# Substitutions in a minibinder against ribosomal protein bS6

The target is bacterial small ribosomal subunit protein bS6.

Target sequence: MNNYEVVFIVRPDADENIIKGTIQKVSETVGNLKGQIIKTEEWGKRRLAYAIKKHSEGNYIMVNMSSTPETCKEVERVLRLSEDVIRYQAVRKVEEKTTRKTKKKTTSAHKETNDERKPE

Starting binder: SEIEEFAMEFFKLIFSGSSREELREFVKKFAERFSEEEVRRMLREGKLPSPIRMGLLIFLIFLEDFREEQ

Computed backbone of the complex, before any changes:
Amino acid sequence: MNNYEVVFIVRPDADENIIKGTIQKVSETVGNLKGQIIKTEEWGKRRLAYAIKKHSEGNYIMVNMSSTPETCKEVERVLRLSEDVIRYQAVRKVEEKTTRKTKKKTTSAHKETNDERKPE
Amino acid sequence: SEIEEFAMEFFKLIFSGSSREELREFVKKFAERFSEEEVRRMLREGKLPSPIRMGLLIFLIFLEDFREEQ
Repeated sequence: MNNYEVVFIVRPDADENIIKGTIQKVSETVGNLKGQIIKTEEWGKRRLAYAIKKHSEGNYIMVNMSSTPETCKEVERVLRLSEDVIRYQAVRKVEEKTTRKTKKKTTSAHKETNDERKPE
Repeated sequence: SEIEEFAMEFFKLIFSGSSREELREFVKKFAERFSEEEVRRMLREGKLPSPIRMGLLIFLIFLEDFREEQ
């Protein structure tokens, strides 16, 4: 279980039903895949630094969740397929106090190994 | 650090209702000064205050649009 922060922006002309429906779909995706929503914040309609699909504003939502990487990927797919979401971004927050169960150290030999040279 | 100061300022601009032109100019300056990898590293490595994390995340959203203009 990792900590993820997800921000997404819903088109400015979406009403509350559309905004709440989008948030609910994210929450259901997370719950169905055994993750947990830690916090949901609606920041309201705010200006965009760039026009997106000709919109100059959007409804900003932030979701903080605990989930597997696969669950976060599925959330991103849900947001990508939504016609109401004009942008999204998800970032994993790595906590320093987390035990070191992650095996990110691909042994250096793994890369310099002779995958291309054939092992004996 | 300077990147944290940029992130905090961007957060303030967004929440204070700054004009789109001000926000876009800030994204451009931010992107010209720091790389996407530096921003992502900041988000991964430490416990940053929430406003700074939000500034960085929202910057990443608009970095995509800045890059698409390239």

All structures and binding effects here are computed predictions, not measurements.

## 1. F15P+R20G

F15P+R20G is predicted to destabilize the complex relative to the starting design. Binder Phe15 rests against target Trp43 and Arg46, and binder Arg20 against target Leu48 and Ala49. Their replacements hardly reach the target, and binder Gly17 loses its backbone hydrogen bond to target Arg47. Proline and glycine both tend to weaken helices, so either could be responsible.

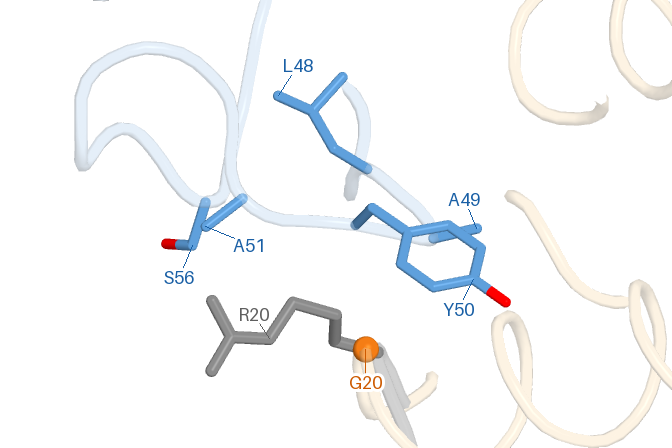
R20G near target Leu48 and Ala49, with the old side chain gray, the new one orange and target residues blue. The close-ups each come from a single predicted structure, whose polar contacts are dashed; some don't hold up in repeat predictions, and the text doesn't count them.

## 2. L43D+D65G

With L43D+D65G in place, the binder is expected to bind far more loosely. Binder Leu43 originally contacts target Val91, while binder Asp65 touches target Tyr50 and forms a salt bridge with Arg87. The variant cannot be placed reliably, perhaps because it both puts charge at a hydrophobic contact and deletes a charge pair.

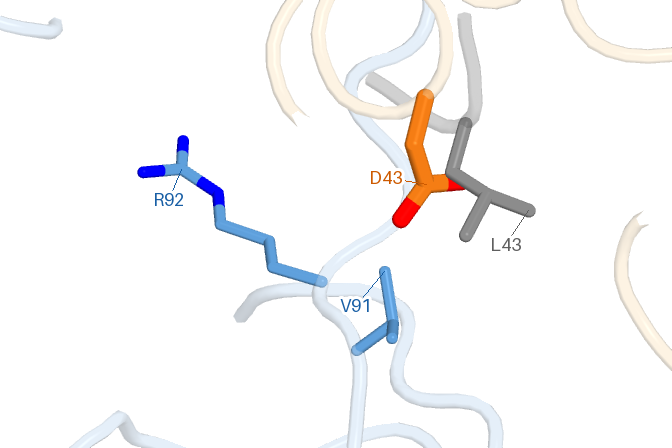
L43D laid onto the earlier design's pose, beside target Val91 and Arg92.

## 3. S18Y

For S18Y, predicted binding deteriorates sharply. Ser18, in a binder loop, only grazes target Arg47. Tyr18 gains a backbone hydrogen bond there, but binder Arg20 loses contact with target Ala49, and binder Val27 with target Tyr50. Accommodating the ring may disturb neighboring helix 2.

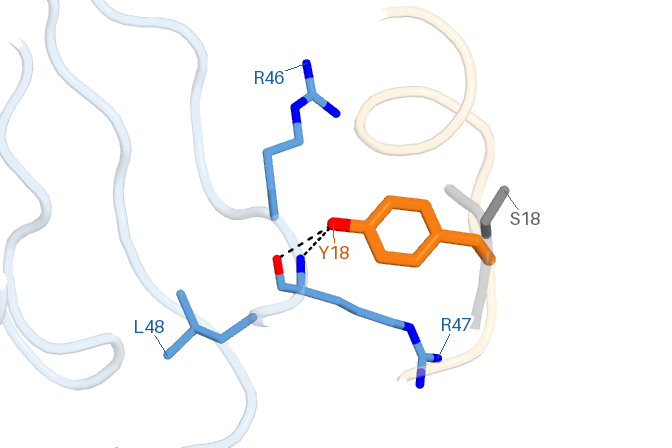
S18Y beside target Arg46, Arg47 and Leu48.

## 4. I14K+F15R

I14K+F15R strongly destabilizes the modelled complex. In binder helix 1, Ile14 and Phe15 both lie against target Arg46, and Phe15 also meets target Trp43. No dependable binding geometry emerges for the variant. Replacing hydrophobic groups with positive charges beside an arginine plausibly adds repulsion while costing packing.

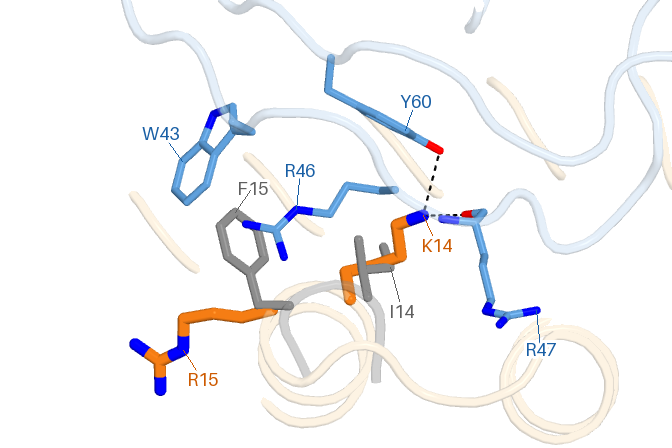
I14K+F15R with target Trp43, Arg46, Arg47 and Tyr60.

## 5. S18A

With S18A, the binder is predicted to bind more tightly, and this becomes the working design. Binder Ala18 turns serine's glancing contact with target Arg47 into a backbone hydrogen bond. Tyrosine makes that bond too, but alanine costs no contacts elsewhere, suggesting that a small side chain suits this loop.

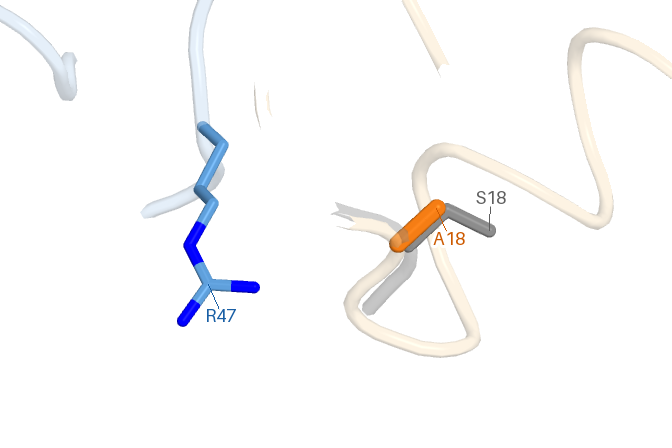
S18A next to target Arg47.

## 6. I58Q

For I58Q, computed binding falls far below that of the working design. Ile58, in binder helix 4, sits against target Tyr60, whereas the glutamine variant has no reliable placement. A likely explanation is that a polar amide is costly to bury against this aromatic surface.

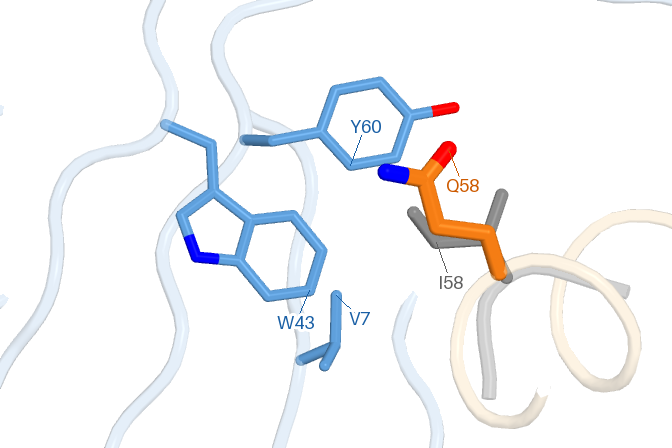
I58Q with target Val7, Trp43 and Tyr60.

## 7. F62I

F62I is predicted to destabilize the complex severely. Binder Phe62 reaches from helix 4 to target loop residues Leu48, Ala49 and Tyr50. Isoleucine meets target Ile52 instead, and the binder shifts, shedding other contacts with target Glu5, Ile9 and Tyr50. The broad ring seems to help set the binder's orientation.

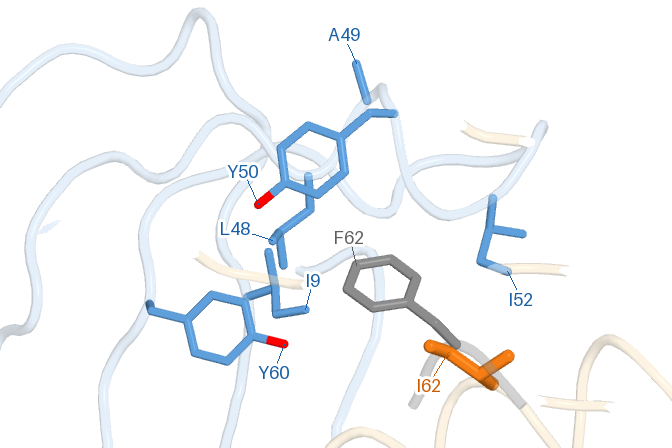
F62I among target Leu48, Ala49, Tyr50 and Ile52.

## 8. L60M+D65H

Once L60M+D65H is introduced, the binder is expected to hold the target much more loosely. Binder Met60 keeps leucine's contact with target Gln89. Binder His65 still touches target Tyr50 but trades the Arg87 salt bridge for a hydrogen bond, and binder Glu69 loses its hydrogen bond to target Tyr50. The missing charge is a plausible cause, though neither substitution is tested alone.

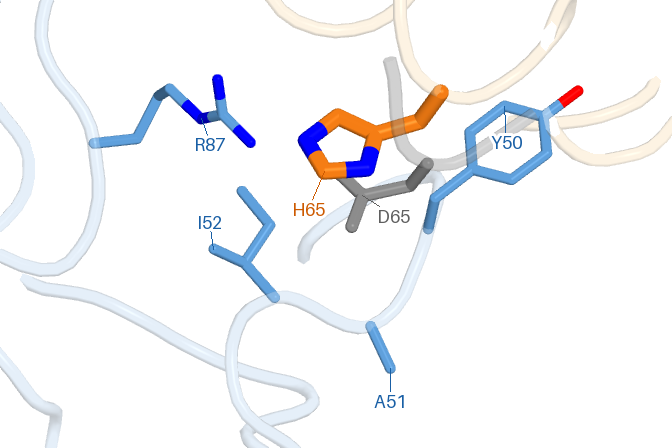
D65H near target Tyr50 and Arg87.

## 9. R24V

For R24V, modelled binding worsens greatly. Arg24, in binder helix 2, leans on target Tyr50. Valine keeps that contact and adds target Ala49, but the hydrogen bond from binder Glu69 to Tyr50 disappears. Valine's lower helix propensity may contribute, since the contacts alone hardly explain so large a drop.

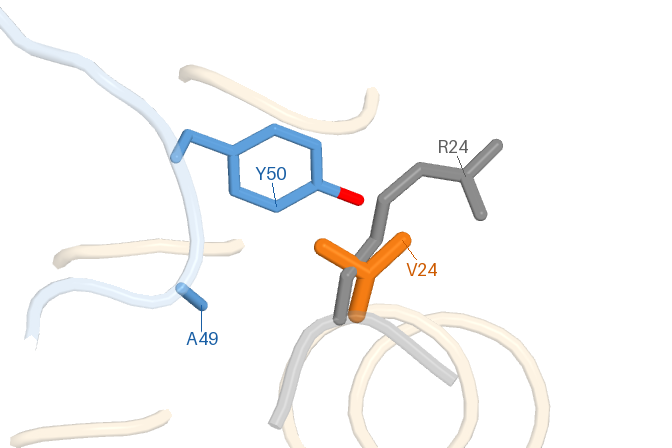
R24V beside target Ala49 and Tyr50.

## 10. F62L

F62L greatly destabilizes the predicted complex. Binder Leu62 only skims the target loop that phenylalanine covers. Binder Arg20 and Arg40 gain hydrogen bonds, but binder Phe15 and Gly17 lose their backbone bonds to target Arg46 and Arg47. Together with F62I, this suggests that hydrophobicity cannot replace the ring's size and shape.

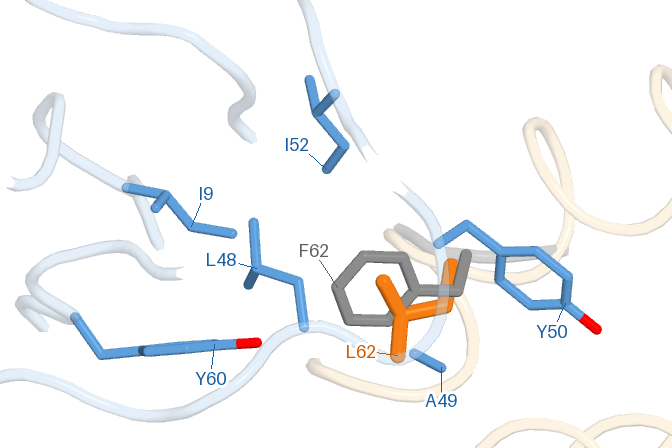
F62L with target Leu48, Ala49, Tyr50 and Ile52.

## 11. F15M+M54F

With F15M+M54F, predicted binding is tighter, and both substitutions join the working design. Binder Met15 preserves phenylalanine's contacts with target Trp43 and Arg46. In helix 4, binder Phe54 keeps target Trp43 and Met62 but gives up Val7, while binder Glu69 stops packing against target Tyr50. An aromatic neighbor may suit Trp43, but neither substitution can claim the gain alone.

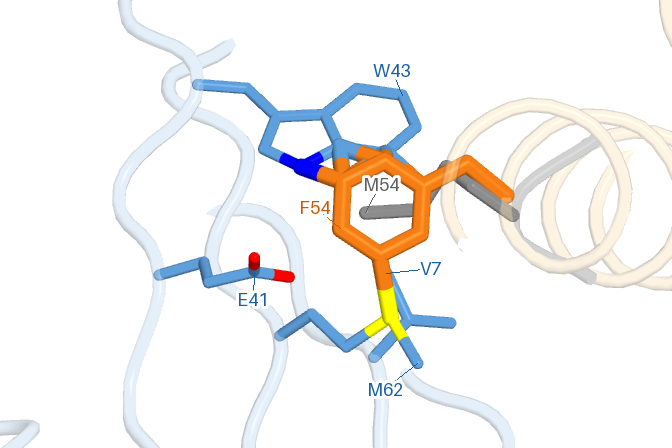
M54F among target Val7, Glu41, Trp43 and Met62.

## 12. I58V

For I58V, computed binding improves, so valine is carried forward. Binder Val58 retains the contact with target Tyr60, and binder Ser50 gains a hydrogen bond to target Lys39. Trimming a carbon while staying hydrophobic may let helix 4 settle more comfortably on the target's sheet.

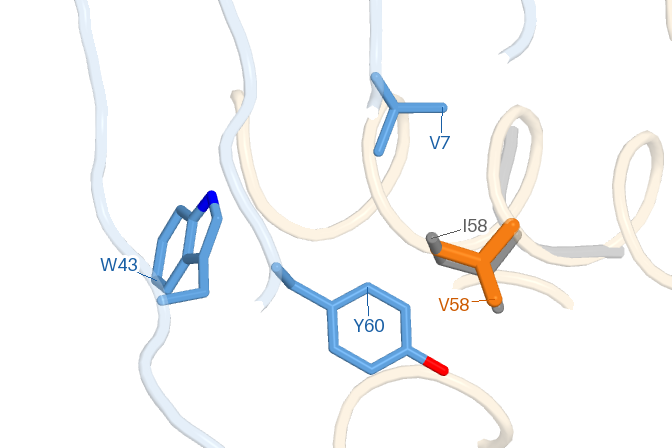
I58V near target Val7, Trp43 and Tyr60.

## 13. K47E

K47E leaves the complex's predicted stability about unchanged and is not kept. Binder loop residue Lys47 touches target Glu96, whereas glutamate forms a salt bridge with target Lys93. Exchanging one oppositely charged partner for another may be an even trade.

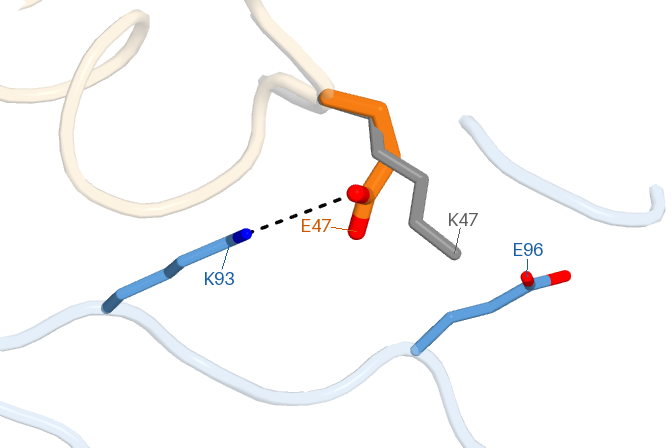
K47E with target Lys93 and Glu96.

## 14. L57I+V58W

With L57I+V58W, the binder is expected to bind far more weakly. Binder Ile57 swaps target Met62 for Gln89, and binder Trp58 spreads beyond target Tyr60 to Val7, Ile9 and Trp43. However, binder Arg44 and Ser50 lose their hydrogen bonds to target Val94 and Lys39. The bulky indole may wedge the surfaces apart, although its effect is not isolated.

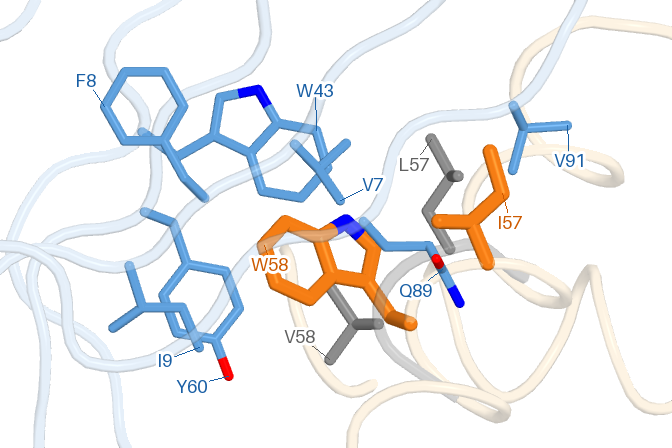
L57I+V58W with target Val7, Ile9, Trp43, Tyr60, Gln89 and Val91.

## 15. F6Y

For F6Y, predicted binding stays much the same, and the working design keeps phenylalanine. Neither ring at this position in binder helix 1 makes lasting contact with the target, so the added hydroxyl presumably has little to offer.

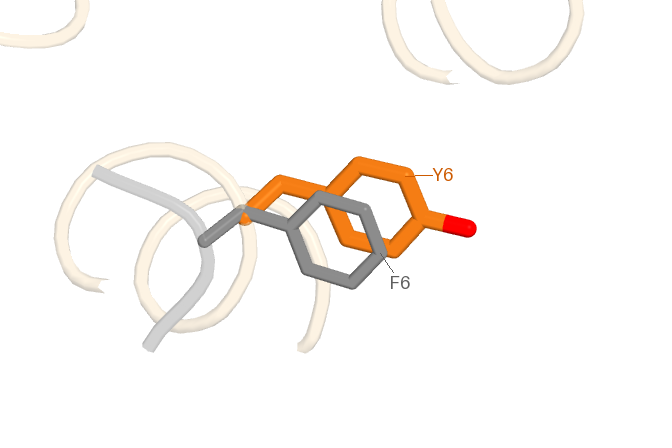
F6Y, with no target residue close enough to be drawn.

## 16. R20Q+L23Q

R20Q+L23Q stabilizes the modelled complex, and both substitutions are kept. In binder helix 2, Arg20 contacts target Ala49 and Ala51, and Leu23 contacts target Arg47 and Ala49. Both glutamines still touch Ala49, and they hydrogen-bond to the target backbone, Gln20 at Leu48 and Gln23 at Arg47. Satisfying these backbone groups apparently outweighs losing the bond from binder Ala18 to Arg47.

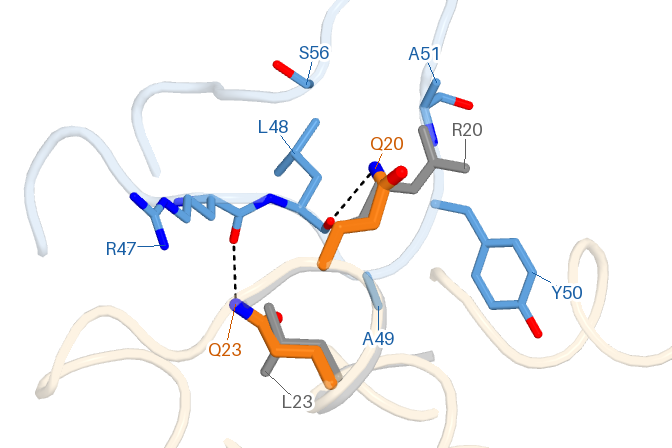
R20Q+L23Q along target Arg47, Leu48, Ala49 and Tyr50.

## 17. L57I+D65E

With L57I+D65E, the binder is predicted to bind about as before, so neither is kept. Binder Ile57 again exchanges target Met62 for Gln89, and binder Glu65 preserves aspartate's contact with target Tyr50 and salt bridge to Arg87. This supports a role for negative charge here and points toward tryptophan as the problem in variant 14.

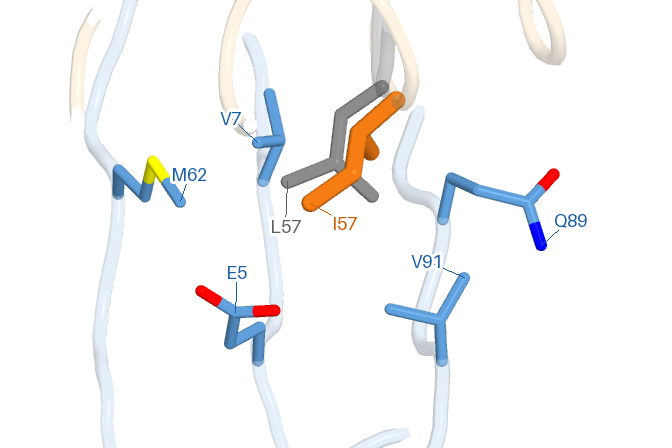
L57I among target Glu5, Val7, Met62, Gln89 and Val91.

## 18. L43F+R44M

For L43F+R44M, computed binding holds roughly steady, and the working design stands. In binder helix 3, Phe43 keeps leucine's contact with target Val91 and adds Lys93, while Met44 meets target Arg92 and Lys93. The backbone hydrogen bond with target Val94 passes from binder position 44 to 43, which looks like rearrangement without net gain.

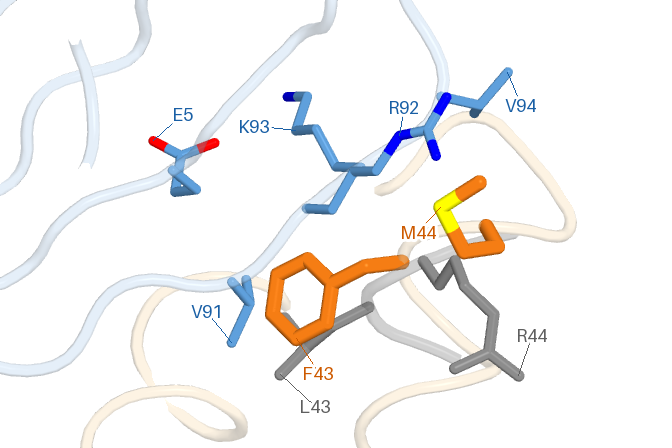
L43F+R44M beside target Val91, Arg92, Lys93 and Val94.

## 19. S50R+R53S

S50R+R53S leaves the modelled complex about as stable and is not carried forward. Binder Ser50 hydrogen-bonds to target Lys39 and Glu41, whereas arginine forms a salt bridge with Glu41 but approaches positive Lys39. Binder Ser53 reduces a salt bridge with target Glu5 to a hydrogen bond while removing a positive charge near target Lys93. These effects may cancel.

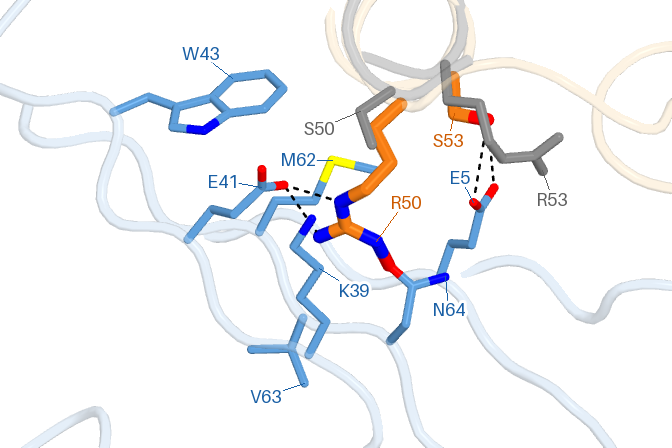
S50R+R53S near target Glu5, Lys39, Glu41 and Asn64.

## The final design and what bS6 wants

The best design is variant 16, carrying F15M+S18A+R20Q+L23Q+M54F+I58V, and its predicted binding is far better than the starting design's.

Final sequence: SEIEEFAMEFFKLIMSGASQEEQREFVKKFAERFSEEEVRRMLREGKLPSPIRFGLLVFLIFLEDFREEQ

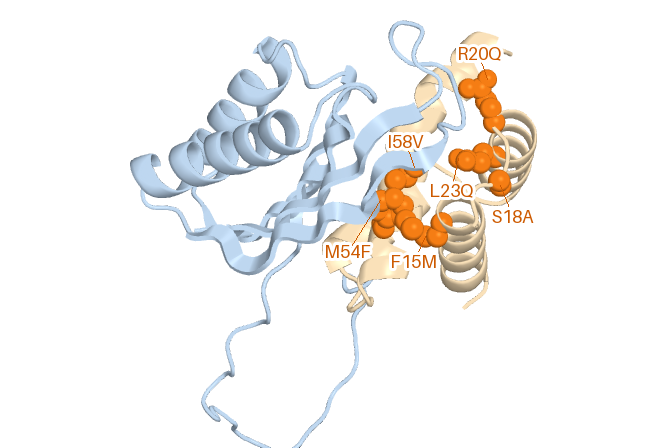
The final complex, with the target pale blue, the binder pale orange and side chains that differ from the start as orange spheres.

The predictions favor a closely fitted hydrophobic face on binder helix 4, with Phe54, Leu57, Val58 and Ile61 covering the target sheet around Val7, Trp43, Tyr60 and Met62. Binder position 58 does best small and nonpolar. Position 62 favors phenylalanine against the target loop around Tyr50, and position 65 appears to want an acidic side chain facing target Arg87.

Along the target stretch from Trp43 to Tyr50, the predictions favor hydrophobic residues at binder positions 14 and 15, alanine at 18, arginine at 24, and glutamines at 20 and 23 that bond to the target backbone.

They argue against tyrosine at binder position 18, valine at 24, glutamine at 58, and leucine or isoleucine at 62. With less certainty, because the substitutions come in pairs, they also discourage helix breakers at 15 and 20, positive charge at 14 and 15, aspartate at 43, tryptophan at 58 and loss of the acid at 65.